User: How does a binder grip a helical surface crowded with acidic and polar side chains, all of which interact readily with water? My target is a ferredoxin from Oxalobacteraceae, and my binder is a nanobody.

Target: MQATQLRDRFNQVEQCIDNAAQMCEMSSDVPDRLRTCLTELEQESDHAIQAAEQGQAQEQIRQCVSKLEKIGDRAMQACSQSDYIDVQLQNAVRQARKAISSLKQQLH

Starting nanobody: QLQLVESGGGLVQAGGSMRLSCAASRNIPLFNPGWHRQAPGKQRELVAKIRNGYIYYNDSVKGRFTISRDNTKNTVYLQMNSLKVEDTAVYYCAAREYAFAPTYWGQGTQVTVSS

Predicted structure:
């Protein structure tokens, strides 16, 4: 995958993470576990984009995406363990997790 | 459409300080505003970004640069202290109107750090 295409894919993932984070800010009664996961997704997506911009090896890029996937899984678990989370926030988290999974598949 | 205009660049001696400003064409909050830079012959890189209350800094600028915003003026700033020759680059402001909007880029402002 070329560097330009990789940046575009990470930008798409970033947009989904940003949407979930924005929905989290607008929601009341969000569990701390979910807030923490979204913060981690924001920070790790910035690290991944920086790695891609610096032309780091494909294996390092895959490790960044694997970390994002693990955090996304924890975010999904936090959603499923709570009955009161706003449906729009839950959908945004699911969308972000799906975007990460799609990116991971494209790196193989 | 959202238009971004950078200002504040120029020539500065190593060890010096400089403040960049980025103003939006409309009076709306900038979504996830940030600064990027591109040195001659290098790829553009993220310098700093404000995301949902969190601030990200490139490792090469941590402790020296500070990003901030004034929501009343739709303005984003980059305070650059302890400048080094390797900070020489064109600096670009970037932001979106909302999470899924296209990223808008400014025209860039040249920062030149002389030894």
């Amino acid at each position: 995958m070329q560097a330009t295409q990789l940046r575009d894919r990470f930008n798409q993932v970033e947009q989904c993470i940003d949407n979930a984070a924005q929905m989290c800010e607008m929601s009341s009664d969000v569990p701390d576990r979910l807030r923490t996961c979204l913060t981690e997704l924001e920070q790790e997506s910035d690290h991944a984009i920086q790695a891609a911009e610096q032309g780091q090896a494909q294996e390092q890029i895959r490790q960044c995406v694997s970390k994002l996937e693990k955090i996304g899984d924890r975010a999904m678990q936090a959603c499923s363990q709570s009955d009161y989370i706003d449906v729009q926030l839950q959908n945004a988290v699911r969308q972000a997790r799906k975007a990460i999974s799609s990116l991971k598949q494209q790196l193989h | 459409q959202l238009q971004l205009v950078e200002s504040g660049g120029g020539l500065v001696q190593a060890g010096g300080s400089m403040r960049l400003s980025c103003a939006a064409s409309r009076n709306i909050p900038l979504f996830n505003p940030g600064w990027h830079r591109q040195a001659p012959g290098k790829q553009r890189e993220l310098v700093a970004k404000i995301r949902n209350g969190y601030i990200y800094y490139n490792d090469s600028v941590k402790g020296r640069f500070t990003i901030s915003r004034d929501n009343t003026k739709n303005t984003v700033y980059l305070q650059m202290n302890s400048l080094k020759v390797e900070d020489t680059a064109v600096y670009y402001c970037a932001a979106r109107e909302y999470a899924f909007a296209p990223t808008y880029w400014g025209q860039g402002t040249q920062v030149t750090v002389s030894s």

Expert: It has to replace that water with suitable partners. Every structure and binding effect here is a computed estimate, untested by experiment. Numbering runs sequentially along each chain, without an antibody scheme.

User: True or false: with R51→E + Y54→S, predicted binding falls below that of the start.

Expert: True, far below, and no reliable pose emerges. In CDR2, R51 forms salt bridges with target D18 and D46, while Y54 only grazes the surface. Glutamate probably repels those acids, though the pair prevents separate blame. The start remains the running best.

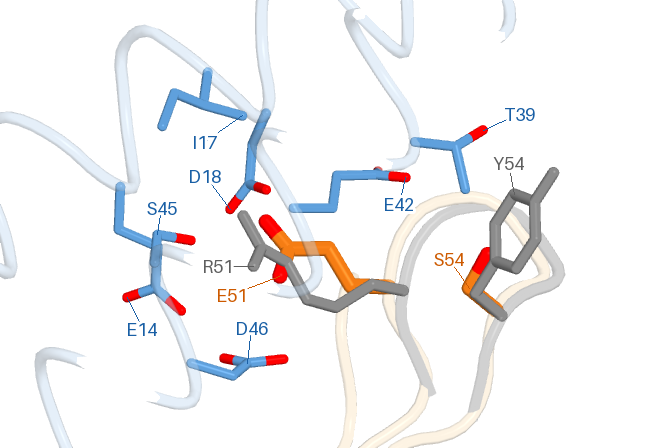
R51→E + Y54→S is laid onto the earlier pose near target D18, E42 and D46, with old side chains gray, new ones orange and target residues blue. The close-ups each come from a single predicted structure, whose polar contacts are dashed; the description keeps to bonds found in a majority of the models.

User: Does Y56→K make a better or worse predicted binder?

Expert: A far worse one. Binder Y56 rests against target D46 and H47 and hydrogen-bonds to Q50. Lysine leaves the placement uncertain, suggesting that positive charge cannot replace the ring here.

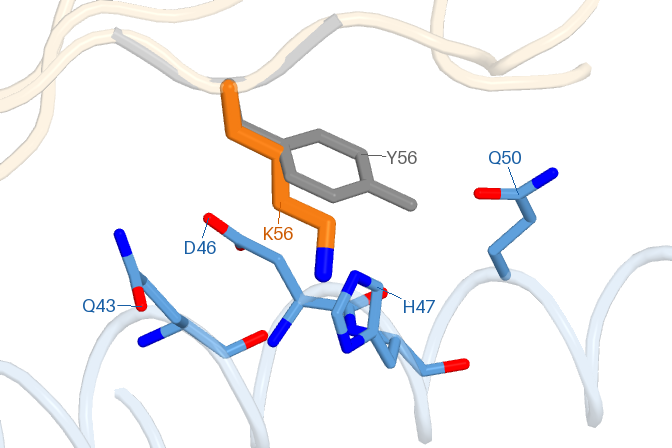
Y56→K is overlaid on the earlier pose beside target D46, H47 and Q50.

User: Which direction does predicted binding move with F100→I?

Expert: Upward, giving a new running best. In CDR3, phenylalanine contacts target Q15, C16 and N19, whereas isoleucine keeps only N19. Binder N52 and the A99 backbone gain hydrogen bonds to target E25 and Q22, respectively, so the smaller residue may let the loops settle better.

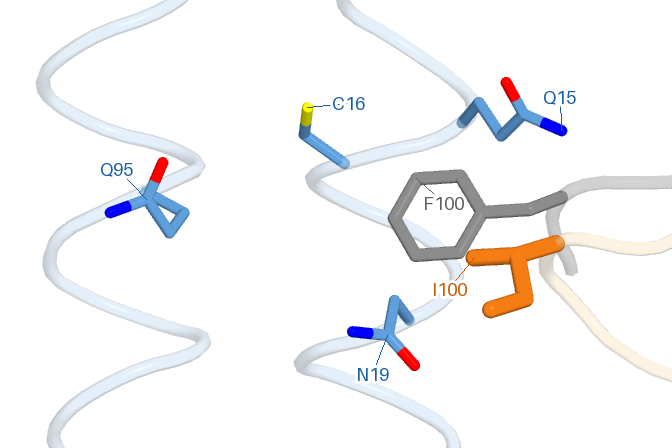
F100→I is shown with target Q15, C16 and N19.

User: True or false: with N32→H + N58→D, modelled binding falls short of the running best.

Expert: True, by a wide margin, with no dependable pose. The two asparagines only brush target D18 and Q50, respectively, so their contacts do not explain the loss.

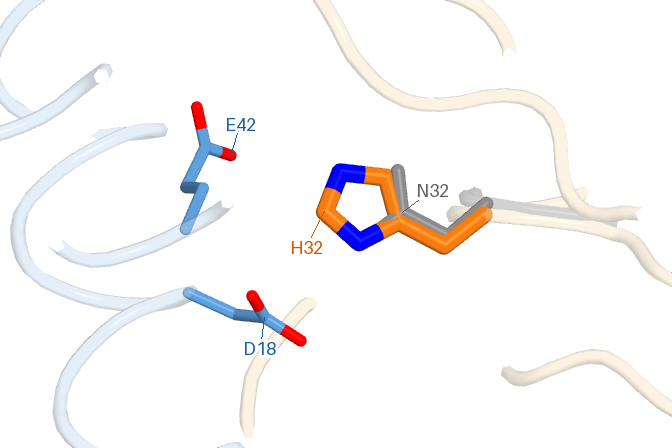
N32→H is shown near target D18 and E42.

User: Is the binder expected to be better or worse with I100→T?

Expert: Worse. Both residues touch target N19, but binder Q43 loses its hydrogen bond to the target E53 backbone. Threonine is branched like isoleucine, so its smaller size or polarity may be the cost.

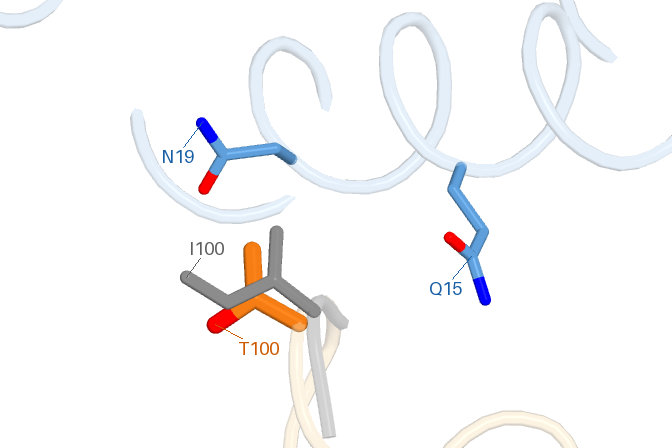
I100→T appears beside target Q15 and N19.

User: Where does predicted binding go with Y56→F?

Expert: Sharply upward, and this becomes the running best. Removing the hydroxyl sacrifices a hydrogen bond to target Q50, but the ring now lies against target H47 and Q50 as well as D46. Binder N58 picks up a hydrogen bond to Q50, and framework E45 meets target E53. A plain aromatic ring apparently fits more snugly.

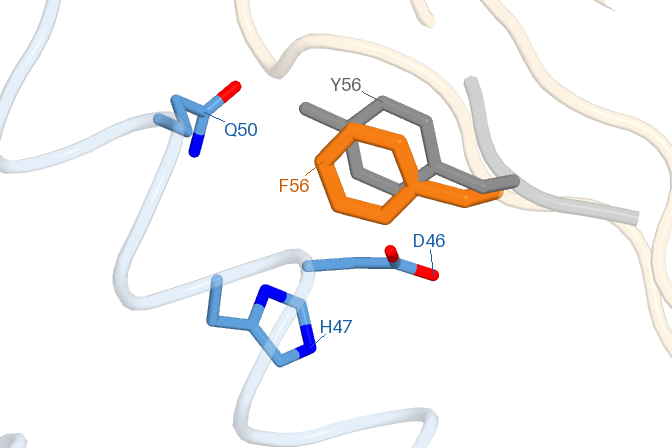
Y56→F is shown against target D46, H47 and Q50.

User: True or false: N32→S + A99→V is predicted to bind less well than the running best.

Expert: True, much less well. Serine gains a hydrogen bond to target D18. Valine retains alanine's packing against target D18, N19 and Q22 but loses the backbone hydrogen bond to Q22. Its bulk may displace CDR3, although neither substitution is isolated.

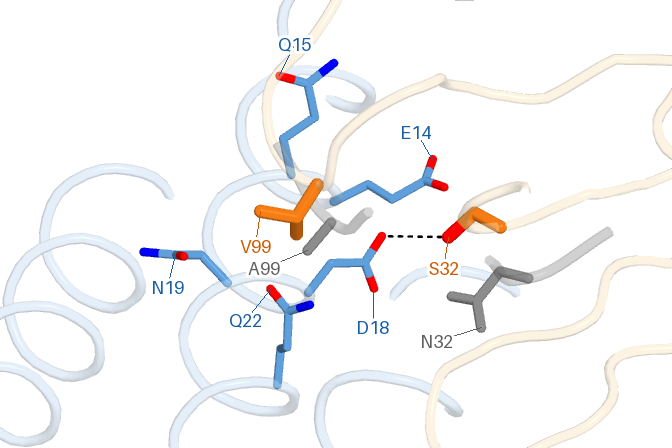
N32→S + A99→V appears with target D18, N19 and Q22.

User: Does R96→D + Y98→T give a better or worse modelled binder?

Expert: Far worse, with no trustworthy placement. In CDR3, R96 forms a salt bridge with target D18, while Y98 only skims target Q22. Charge reversal is therefore the likelier cause.

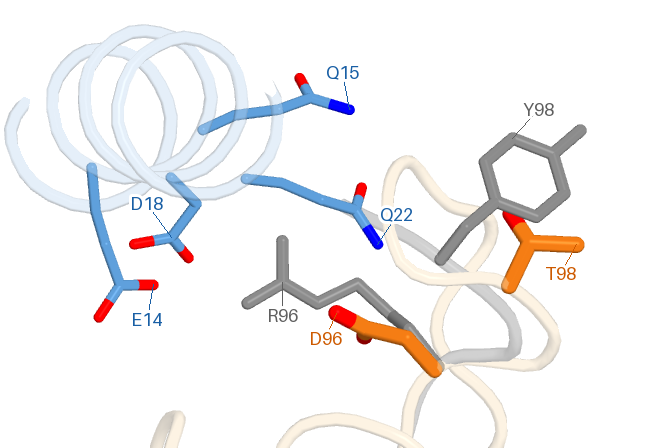
R96→D + Y98→T is laid onto the earlier pose near target D18 and Q22.

User: Which way does computed binding move with N52→H?

Expert: It stays about flat, so the running best keeps N52. Histidine preserves the hydrogen bond to target E25 and adds packing there, without evident benefit.

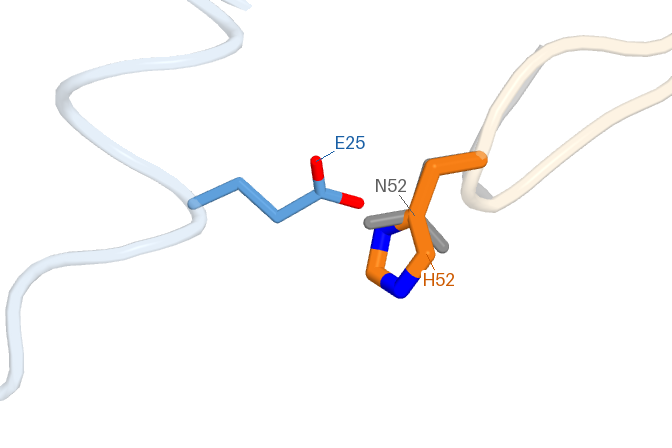
N52→H is shown beside target E25.

User: True or false: with G53→K + N58→I, predicted binding falls below the running best.

Expert: False; it improves, and both substitutions carry forward. Where glycine has no steady contact, lysine forms salt bridges with target E25 and E42 and a hydrogen bond to T39. Isoleucine trades asparagine's hydrogen bond to target Q50 for packing. Both charge pairing and nonpolar contact may contribute.

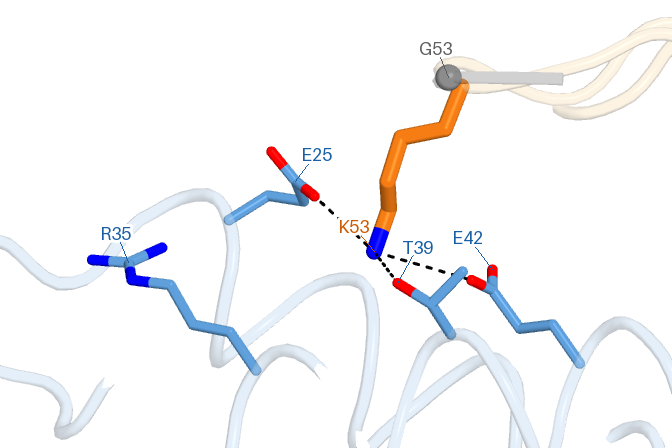
G53→K appears among target E25, R35, T39 and E42.

User: Is Y54→T a better or worse binder in the predictions?

Expert: Far worse. In the running best, Y54 lies against target E42 and Q43, hydrogen-bonding to their backbones and to D46. Threonine seems too short to do this, and neighboring binder K53 loses its links to target T39 and E42.

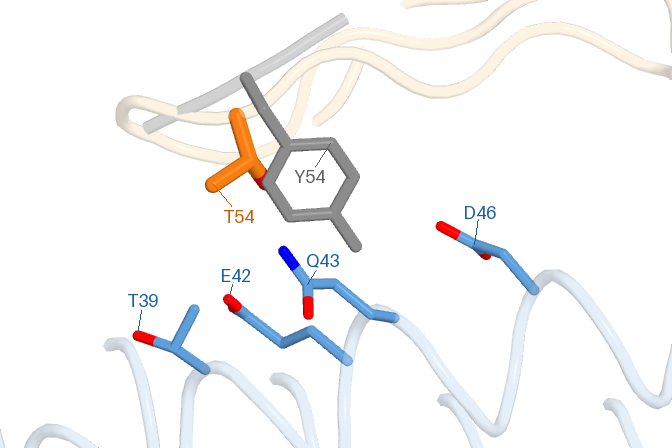
Y54→T is shown with target T39, E42, Q43 and D46.

User: Which direction does modelled binding take with K49→Y?

Expert: Steeply downward, leaving no reliable pose. Binder K49 bridges target E14 and D46, and a bulky, neutral tyrosine presumably cannot satisfy those two acids.

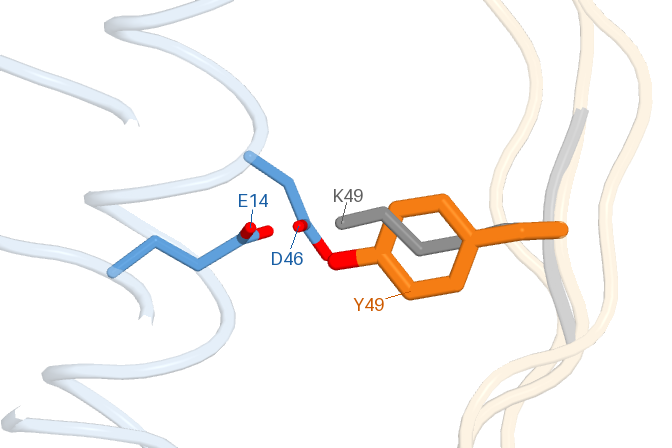
K49→Y is overlaid on the earlier pose near target E14 and D46.

User: True or false: I58→V is expected to bind less well than the running best.

Expert: True, it is worse. Valine still touches target Q50, but the salt bridge from binder K53 to target E42 disappears, as does the backbone hydrogen bond from binder I100 to target Q15. Isoleucine's extra carbon may help seat the wider interface.

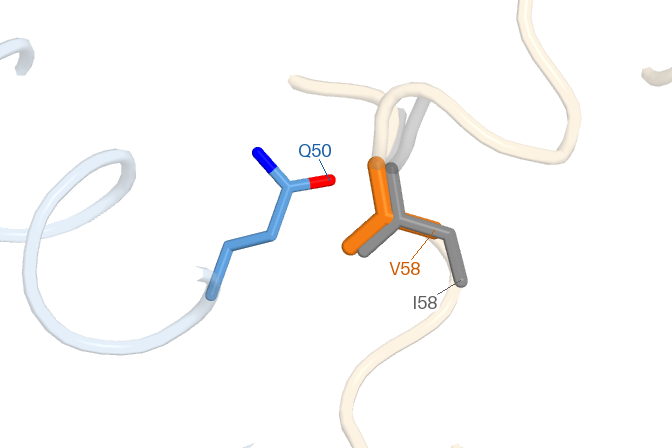
I58→V appears next to target Q50.

User: Does R51→K + I100→D make the predicted binder better or worse?

Expert: Far worse. Binder R51 now pairs with target E14, D18, E42 and D46, and lysine misses the E42 salt bridge. Aspartate largely gives up isoleucine's contacts with target Q15 and N19 and brings negative charge toward an acidic surface. Either substitution could be responsible.

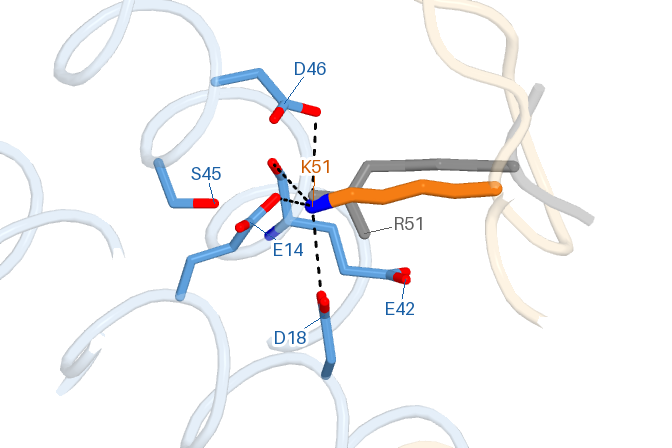
R51→K is shown among target E14, D18, E42 and D46.

User: Where does computed binding move with F31→Q?

Expert: Far downward. In CDR1, F31 lies against target D18 and Q22, whereas glutamine only grazes Q22. Binder A99 also loses its packing there. A broad ring seems useful even against polar residues.

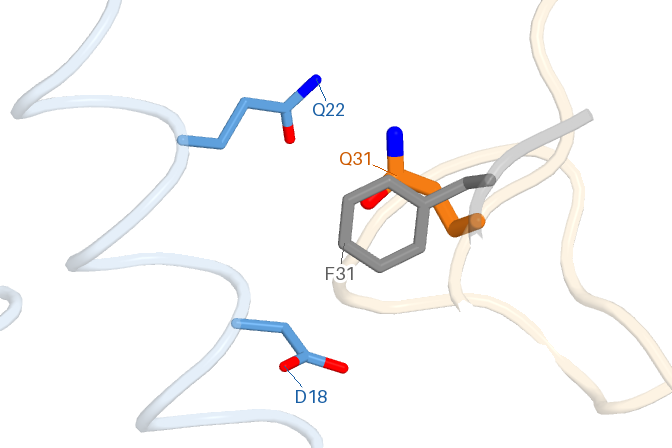
F31→Q appears beside target D18 and Q22.

User: True or false: with R51→Y + I100→T, modelled binding no longer matches the running best.

Expert: True, it is far weaker, and the pose is uncertain. Threonine is already unfavorable alone, and tyrosine removes the charge that pairs with target E14, D18, E42 and D46, probably compounding the loss.

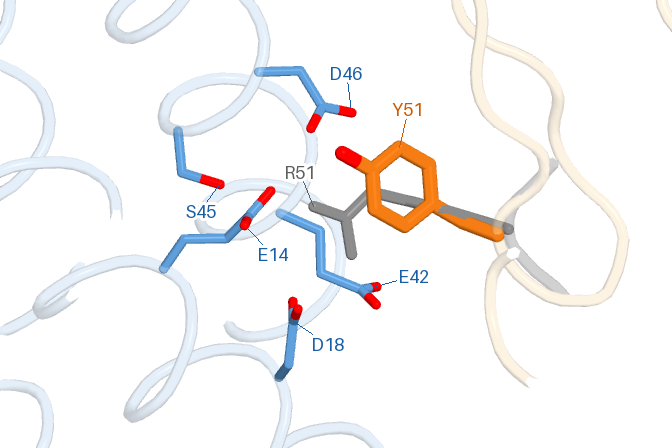
R51→Y is shown near target E14, D18, E42 and D46.

User: Should I expect a better or worse binder from Y54→L?

Expert: A far worse one is predicted. Leucine contacts target T39 and E42 but lacks tyrosine's hydrogen bonds, and binder R51 and K53 both lose their salt bridges to E42. Together with the threonine variant, this suggests that both reach and hydrogen bonding matter here.

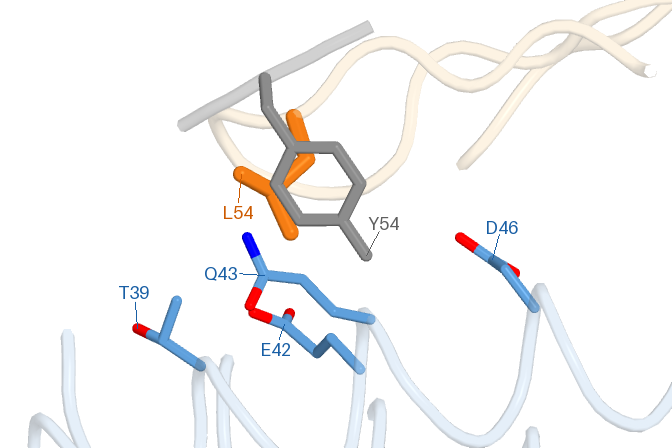
Y54→L appears with target T39, E42, Q43 and D46.

User: Which way does predicted binding go with K49→R?

Expert: Sharply downward. Arginine still bridges target E14 and D46, but binder K53 loses target T39 and E42, and framework E45 loses target E53. The larger charged group may shift the binder, so charge alone seems insufficient.

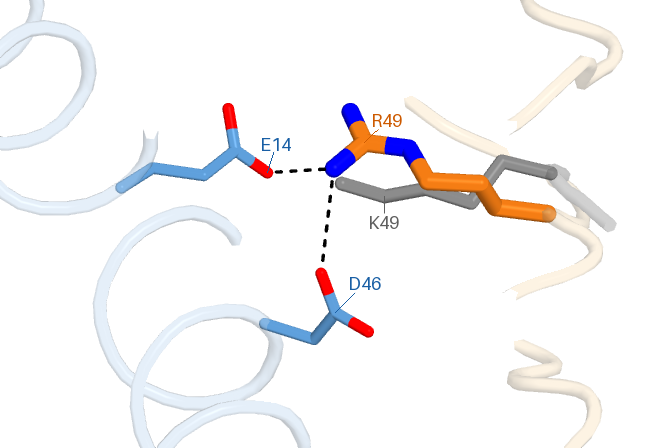
K49→R is shown with target E14 and D46.

User: True or false: F56→H + Y98→T is predicted to bind less well than the running best.

Expert: True, far less well. Histidine keeps contact with target D46 but loses H47 and Q50, while threonine gives up only a glancing contact with target Q22. The smaller, more polar ring is the likelier cause, though it is not tested alone.

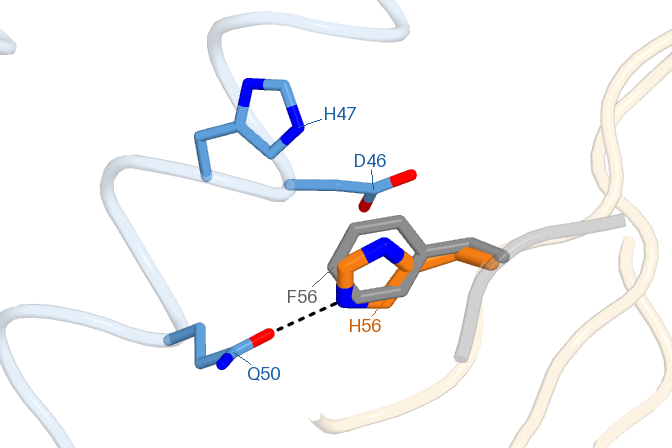
F56→H appears beside target D46, H47 and Q50.

User: Which design ranks best overall, and what does this target want?

Expert: The best carries G53→K + Y56→F + N58→I + F100→I. It is predicted to bind far better than the start, with a confidently modelled interface.

Its sequence: QLQLVESGGGLVQAGGSMRLSCAASRNIPLFNPGWHRQAPGKQRELVAKIRNKYIFYIDSVKGRFTISRDNTKNTVYLQMNSLKVEDTAVYYCAAREYAIAPTYWGQGTQVTVSS

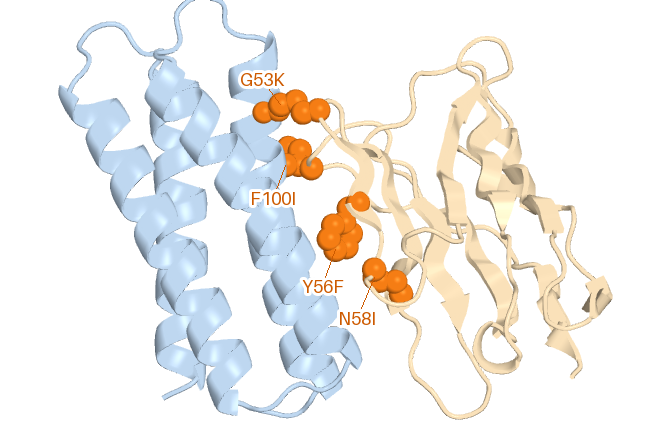
The whole complex shows the target in pale blue and the binder in pale orange, with side chains that differ from the start as orange spheres.

The predictions favor well-placed positive charges on the binder: K49 for target E14 and D46, R51 within the acidic cluster, K53 for target E25 and E42, and R96 for target D18. Of these, only K49 is tested in isolation.

Around those charges, they favor aromatic rings at binder F31 and F56, a hydrogen-bonding tyrosine at 54, and isoleucines at 58 and 100. Keeping A99 small may preserve its backbone hydrogen bond, while position 52 accepts asparagine or histidine.

They argue against reversing the positive charges, making the packing residues polar, or assuming that lysine and arginine are interchangeable. Even on this acidic surface, a charge appears to help only where its side chain fits.